Client: The target is a YrdC-like domain-containing protein from Porphyromonadaceae.

Target sequence: MIIKIYPDNPNRRELERAVSALRDGKVIIYPTEVGYAYGCDALQNRSVERICELKGVDPRRKNLSIMCSDMSMAAEYCRIDNEAFRYMKDNHMQKYTFVLPAGSSLPKVFKNRKQVGIRLALHPLTRLLAESLGSPLLTGSLPLDPETPEYASDPELIEERYGLTVEMVLDGGIIPFEQTTVVDCTVSPYTILREGGSKP

Starting nanobody, numbered sequentially along the chain: QLQLVESGGGLVQAGGSMRLSCAASGSVSGYLTGWHRQAPGKQRELVAAINDGGTSYDDSVKGRFTISRDNTKNTVYLQMNSLKVEDTAVYYCARESTPWGDIHYWGQGTQVTVSS

Predicted structure:
């Protein structure tokens, strides 16, 4: 099913449906600043493993990223020293994934990882979801087919293609697909591991 | 564009062995690469994966299949032993497009048929 939530005046019933689904360990598709993604409560091992299964990737090997509502939430799940804090604060409006040392609060699926990708939510619906859930969202990009990129951007087309594999699709409008810039913040000086942009 | 070309498939009797190869036009070092399979009428499933940190296997193939790679030849292998009829599928190689990225490049697949 597809559900529309207006972040500046959210329908509380629909928001509660989305948050309850996440708390129940369900997988959703939700909007981000760089297109649509699979999401779940990142603190629930089985839900994270389910997203990896949908994406055909090994949860033990795949680099994983979490979407946090703000710096305060991010600090619960990774180590942020003074240099990293300043860098993230100065760049929090950029479409960045910050790679940081993983914290001990993350569930078992993250256990053998030294690093975690941190995104600070820029899309207002994404921020509202993470705030309401009280936990970071796992984020996993939808498959990108260069011949049909709209199936990662348009919530009606996304629901048509993926709707039977997820609990719901949250409609945040059409959002062109992009990749974040990935910055390694685990070793100084910080380096770019991947340049962002709209290319697949 | 990364190109992935699978080879080594064919017909084999149950209990037999087969080795699949995935030749990449670019590096496999530094990336997560996996072997996947799709039987007729079924969803594609991950069979084995390899990156710099090691290997992983689906429970249905653990102990029978071995994934390995040769970084100098940019080639990933799947050694399949003690094959069963249930292993019949098209086998695909896939590599992540970038570190920390979710997009995969896929090969065309190679058919593996296990006869009783």
């Amino acid at each position: 099913m597809i559900i529309k939530i207006y972040p500046d005046n959210p329908n509380r019933r629909e928001l509660e449906r989305a948050v309850s689904a996440l708390r129940d360990g369900k997988v959703i598709i939700y909007p981000t600043e760089v297109g649509y993604a699979y999401g779940c409560d990142a603190l629930q091992n089985r839900s994270v493993e389910r997203i990896c299964e949908l994406k055909g990737v090994d949860p033990r090997r795949k680099n994983l990223s979490i979407m946090c509502s703000d710096m305060s939430m991010a600090a619960e799940y990774c180590r942020i020293d003074n240099e990293a804090f300043r860098y993230m604060k100065d760049n929090h409006m950029q479409k960045y994934t910050f790679v940081l040392p993983a914290g001990s609060s993350l569930p078992k699926v993250f256990k053998n990882r030294k690093q975690v990708g941190i995104r600070l939510a820029l899309h207002p619906l994404t921020r509202l979801l993470a705030e309401s859930l009280g936990s970071p969202l796992l984020t996993g990009s939808l498959p990108l087919d260069p011949e049909t990129p709209e199936y990662a951007s348009d919530p009606e087309l996304i629901e048509e293609r993926y709707g039977l594999t997820v609990e719901m699709v949250l409609d945040g409008g059409i959002i062109p697909f992009e990749q974040t810039t990935v910055v390694d913040c685990t070793v100084s000086p910080y380096t770019i591991l991947r340049e962002g942009g709209s290319k697949p | 564009q990364l190109q992935l070309v699978e080879s080594g498939g064919g017909l084999v009797q149950a209990g037999g062995s087969m080795r699949l190869s995935c030749a990449a036009s670019g590096s496999v070092s530094g990336y997560l690469t996996g072997w996947h399979r799709q039987a007729p009428g079924k969803q594609r499933e991950l069979v084995a994966a390899i990156n710099d940190g090691g290997t992983s296997y689906d429970d249905s193939v653990k102990g029978r299949f071995t994934i390995s790679r040769d970084n100098t030849k940019n080639t990933v292998y799947l050694q399949m032993n003690s094959l069963k009829v249930e292993d019949t599928a098209v086998y695909y190689c896939a590599r992540e497009s970038t570190p920390w990225g979710d997009i995969h490049y896929w090969g065309q697949g190679t058919q593996v048929t296990v006869s009783s």

Consultant: All structures and binding outcomes here are predictions from modeled complexes, not measurements.

Client: Assess whether the binder mutation S to E at position 97 damages binding.

Consultant: It doesn't; predicted binding improves. In CDR3, serine has no steady target contact, while the longer glutamate reaches a hydrogen bond with target Q179. This mutant becomes the running best.

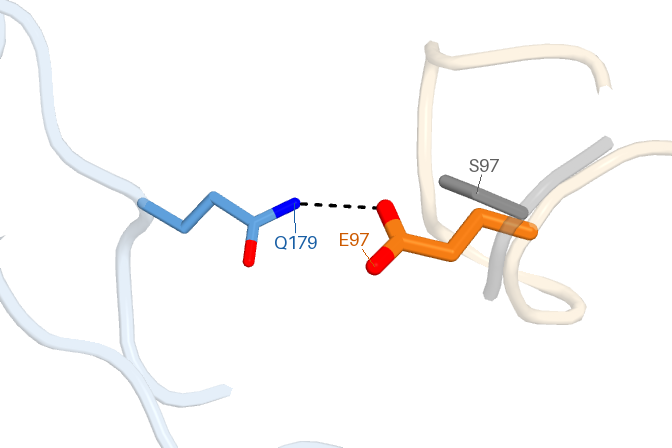
S to E at position 97 beside target Q179, with the old side chain gray, the new orange and the target blue. Dashes in these pictures mark polar contacts in a single prediction; the description keeps to bonds found in a majority of the models.

Client: How does G to H at position 54 fare against the running best?

Consultant: It is predicted to fare far worse. This CDR2 glycine only grazes target R61, and histidine leaves no reliable pose. The loop may need glycine's flexibility.

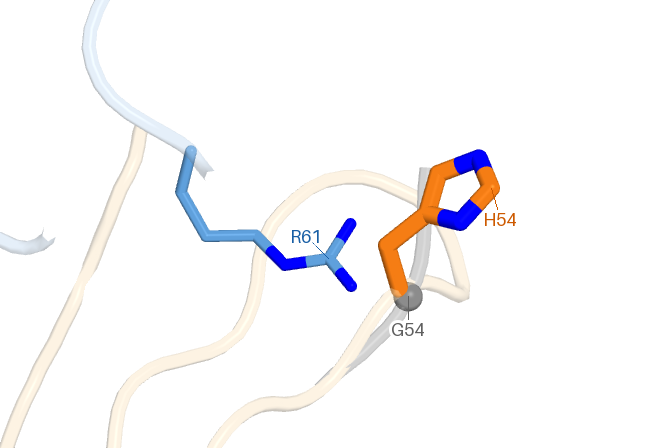
G to H at position 54, overlaid on the earlier pose, with target R61.

Client: Is combining L to D at position 32, E to W at position 96 and G to T at position 101 deleterious?

Consultant: Yes, severely so in the prediction. Beforehand, binder L32 packs against target R61 and K62, while binder E96 and G101 hold that lysine by a salt bridge and a backbone hydrogen bond. The mutant cannot be placed confidently, and no single mutation can be blamed.

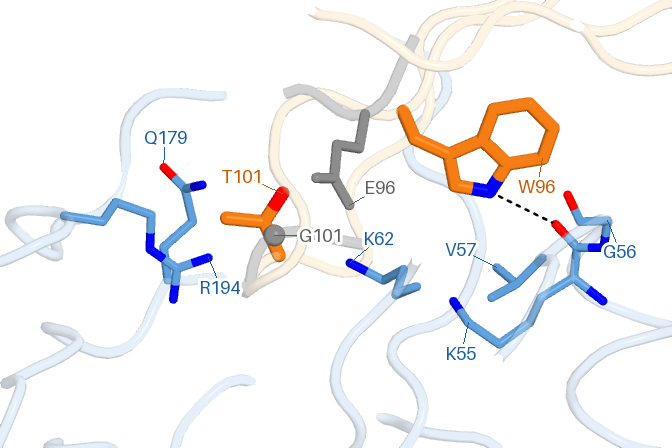
G to T at position 101 and E to W at position 96, with target K55, K62 and R194.

Client: Can you tell me whether G to R at position 53 damages the interface?

Consultant: Yes, binding likely suffers greatly. The CDR2 glycine's backbone hydrogen-bonds to target R61; with arginine, no convincing complex emerges. A long, positive side chain may be repelled there.

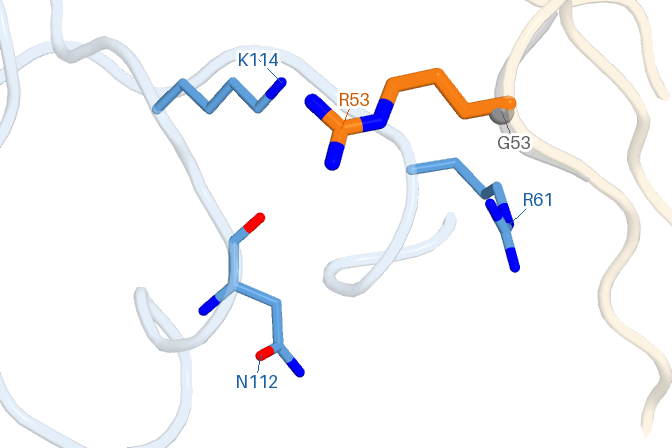
G to R at position 53, overlaid on the earlier pose, with target R61, N112 and K114.

Client: Is W to L at position 100 an upgrade?

Consultant: No, it's a large predicted downgrade. This CDR3 tryptophan lies against target N63, V99, Q115, V116, G117 and V182. Leucine gives no dependable pose, probably because it is too small to cover that surface, despite being hydrophobic.

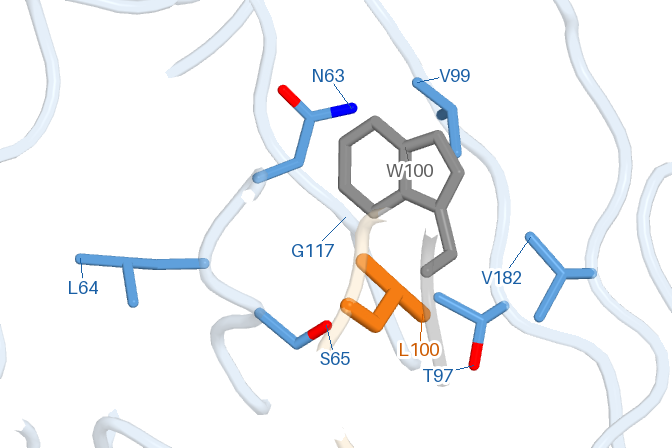
W to L at position 100, with target N63, V99, G117 and V182.

Client: Does G to K at position 53 enhance binding?

Consultant: No, it sharply reduces predicted binding. Glycine's backbone bond to target R61 again gives way to an uncertain pose. Lysine shares arginine's length and charge, suggesting a common cause.

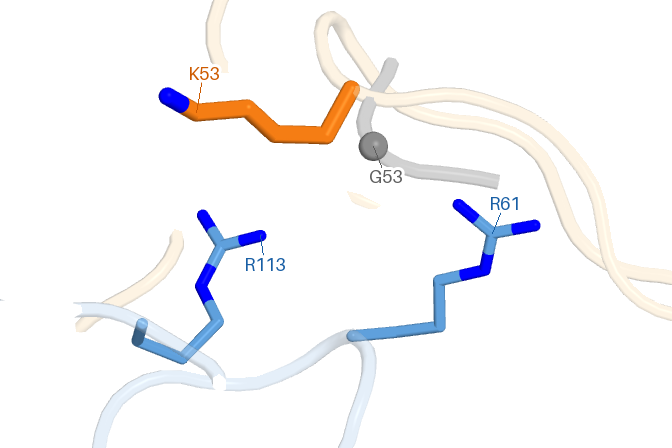
G to K at position 53, with target R61 and R113.

Client: Assess whether S to R at position 56 damages binding.

Consultant: It does; predicted binding suffers badly. The small CDR2 serine hydrogen-bonds to target D58 and R61. Arginine yields no trustworthy pose, perhaps because it crowds both and repels R61.

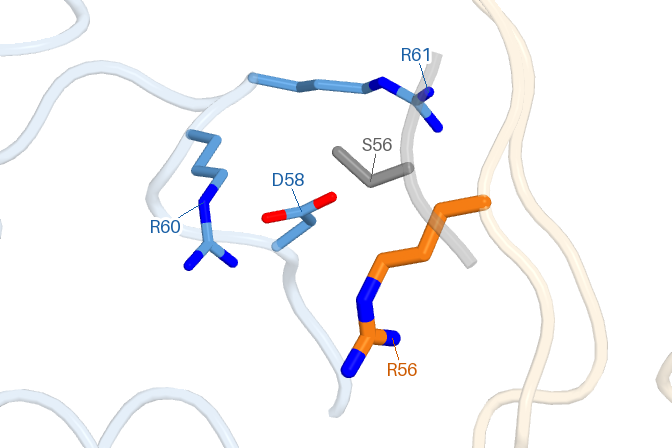
S to R at position 56, with target D58, R60 and R61.

Client: Briefly, how does T to D at position 98 fare?

Consultant: It is predicted to fare better. Threonine in CDR3 merely rests against target R194, whereas aspartate forms a salt bridge with it. Binder E97 also trades target Q179 for a salt bridge with target K199. The mutation is kept.

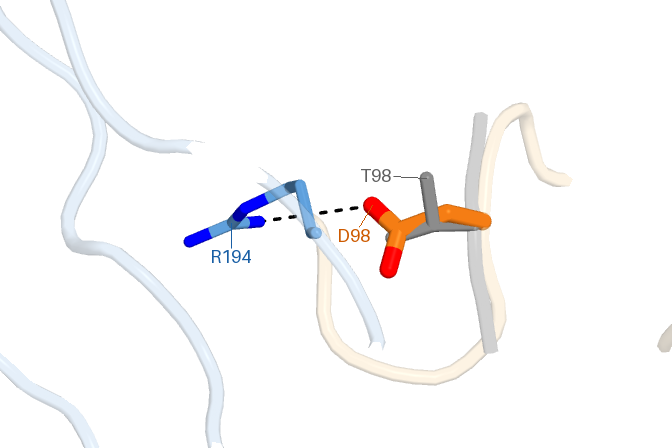
T to D at position 98, with target R194.

Client: Is L to I at position 32 deleterious?

Consultant: Yes, it is predicted to be strongly deleterious. The CDR1 leucine packs against target R61 and K62, and isoleucine leaves the pose unresolved. Branching nearer the backbone may fit poorly, but the contacts don't explain so large a loss.

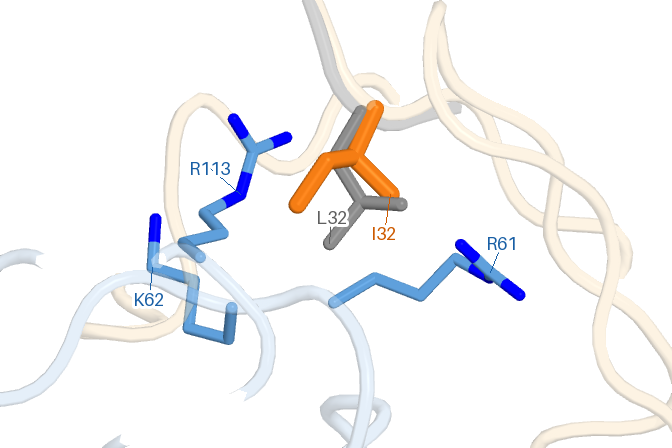
L to I at position 32, overlaid on the earlier pose, with target R61, K62 and R113.

Client: Would T to V at position 55, D to W at position 102 and I to V at position 103 together damage the interface?

Consultant: No, they likely benefit binding. In CDR3, D102 has a salt bridge with target K55 and hydrogen bonds to target S141. Tryptophan instead nestles among target I51, C52, K55, V57, K62, L64, T139 and G140, hydrogen-bonding to K55 and the T139 backbone. Binder position 55 keeps its backbone bond to target R61, while position 103 loses its packing against target K199. Tryptophan looks responsible, though this mutant alone cannot establish that. All three carry forward.

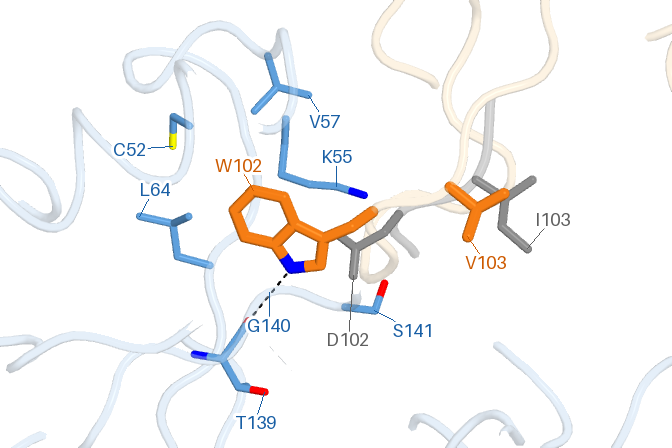
D to W at position 102 and I to V at position 103, with target C52, K55, L64 and S141.

Client: Is reverting W to D at position 102 an upgrade?

Consultant: No, it's a predicted downgrade. Aspartate regains its polar contacts with target K55 and S141 but surrenders the broad packing. With this position isolated, filling the partly hydrophobic pocket appears worth more than pairing charges. Tryptophan stays.

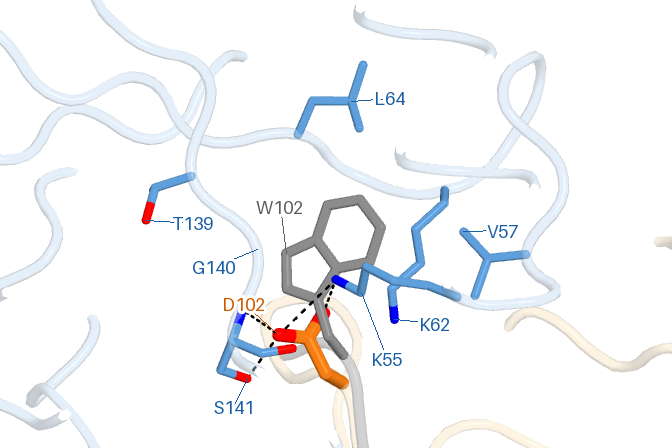
W to D at position 102, with target K55, V57, L64 and S141.

Client: Does V to H at position 103 enhance binding?

Consultant: Yes, it enhances predicted binding. Valine only brushes target S141 and L144. Histidine's polar ring hydrogen-bonds to the backbone of target L142 and packs against target L144 and F177. Although binder E96 loses its salt bridge with target K62, this becomes the running best.

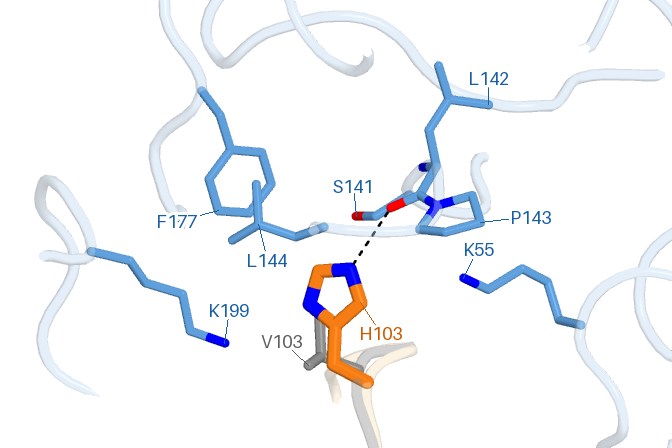
V to H at position 103, with target L142, L144 and F177.

Client: Assess whether G to Q at position 54 damages binding.

Consultant: It does; predicted binding suffers. Glutamine gains packing and a hydrogen bond with target R61, and salt bridges appear elsewhere, but binder G53 and V55 lose their backbone bonds to that arginine. As with histidine here, a side chain may distort the loop, so glycine stays.

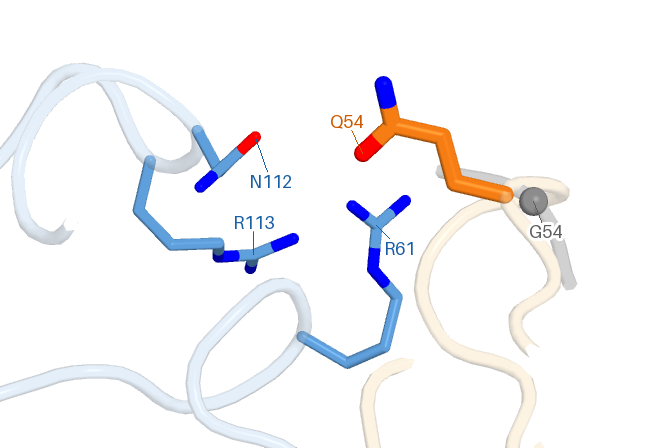
G to Q at position 54, with target R61, N112 and R113.

Client: How does combining N to D at position 51, G to D at position 53 and G to S at position 101 fare?

Consultant: It is predicted to fare about equally. Binder position 51 swaps its hydrogen bond and packing with target R61 for a salt bridge, while position 53 loses its backbone bond there. Binder S101 preserves the backbone bond to target K62. Gains and losses may cancel, and the running best stands.

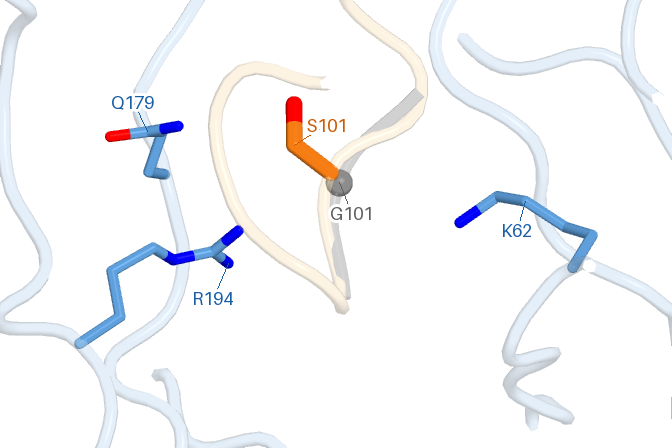
G to S at position 101, with target K62, Q179 and R194.

Client: Is H to V at position 104 deleterious?

Consultant: Yes, predicted binding weakens. The CDR3 histidine skims target K55 and V57, and valine skims only V57. Binder L46 also loses its packing against that residue, but other contacts form, so the cause is unclear. Histidine stays.

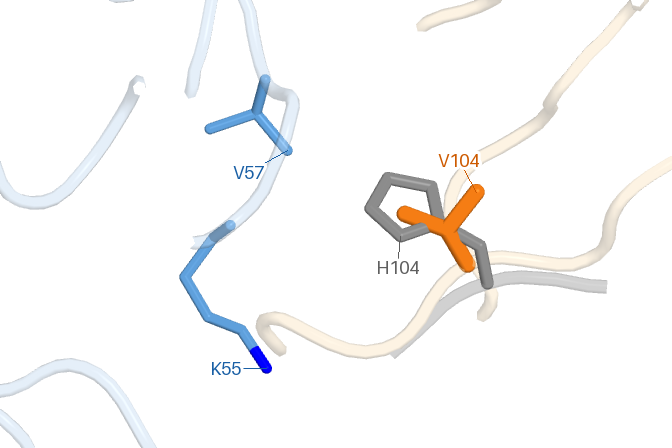
H to V at position 104, with target K55 and V57.

Client: Can you tell me whether V to T at position 55 damages the interface?

Consultant: No, binding likely holds. Both similarly shaped residues bond to target R61 through the CDR2 backbone, which probably makes them interchangeable. The running best keeps valine.

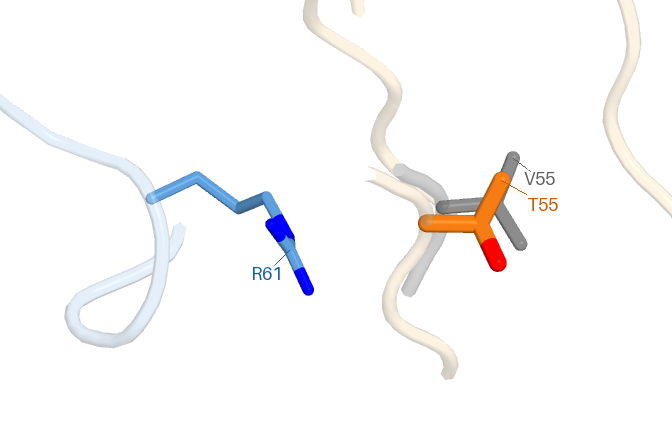
V to T at position 55, with target R61.

Client: Is combining E to R at position 97, D to K at position 98 and W to R at position 100 an upgrade?

Consultant: No, it's a steep predicted downgrade, with no credible pose. Positive residues replace the acids paired with target K199 and R194, and the tryptophan's broad ring disappears. Repulsion and lost packing are both plausible, but their shares cannot be separated.

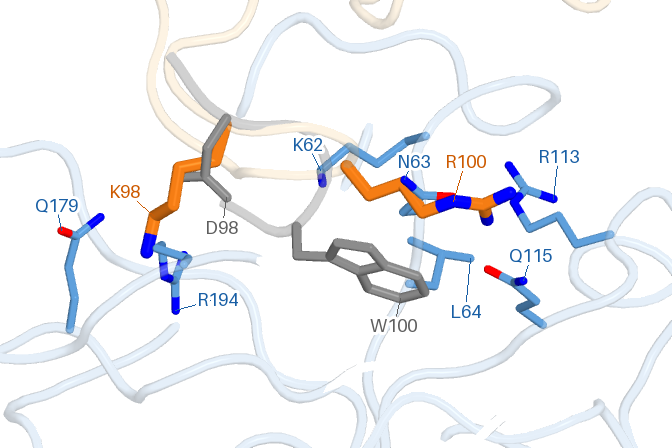
W to R at position 100 and D to K at position 98, overlaid on the earlier pose, with target N63, Q115 and R194.

Client: Which design is best overall?

Consultant: The running best, predicted to bind far better than the start. It carries T to V at position 55, S to E at position 97, T to D at position 98, D to W at position 102 and I to H at position 103.

Final sequence: QLQLVESGGGLVQAGGSMRLSCAASGSVSGYLTGWHRQAPGKQRELVAAINDGGVSYDDSVKGRFTISRDNTKNTVYLQMNSLKVEDTAVYYCAREEDPWGWHHYWGQGTQVTVSS

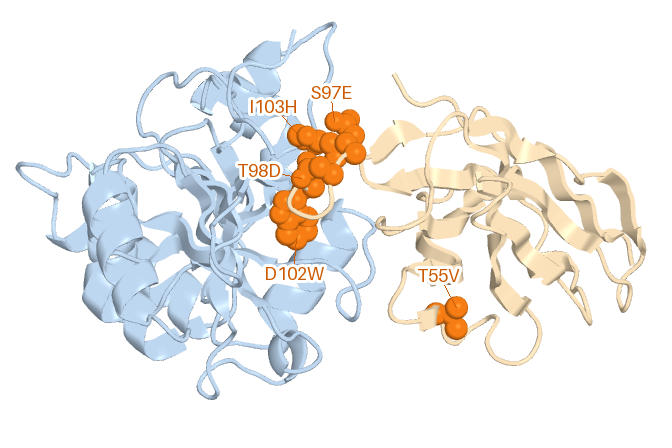
The final complex, with the target pale blue, the binder pale orange and side chains differing from the start as orange spheres.

Client: What does this target want from a binder?

Consultant: The predictions favor a CDR3 that combines acids with rings. Binder E97 and D98 pair with target K199 and R194, tryptophans at positions 100 and 102 supply broad packing, and binder H103 adds packing and a hydrogen bond to the target's backbone.

Around target R61, they favor leucine at binder position 32 and a compact CDR2, with glycines at 53 and 54 and serine at 56. Position 55 accepts valine or threonine, and aspartate at 53 is tolerated in the one combination tried.

They disfavor long, positive side chains at binder positions 53 and 56, added bulk at 54, isoleucine at 32, valine at 104, and giving up either tryptophan, even for a salt bridge.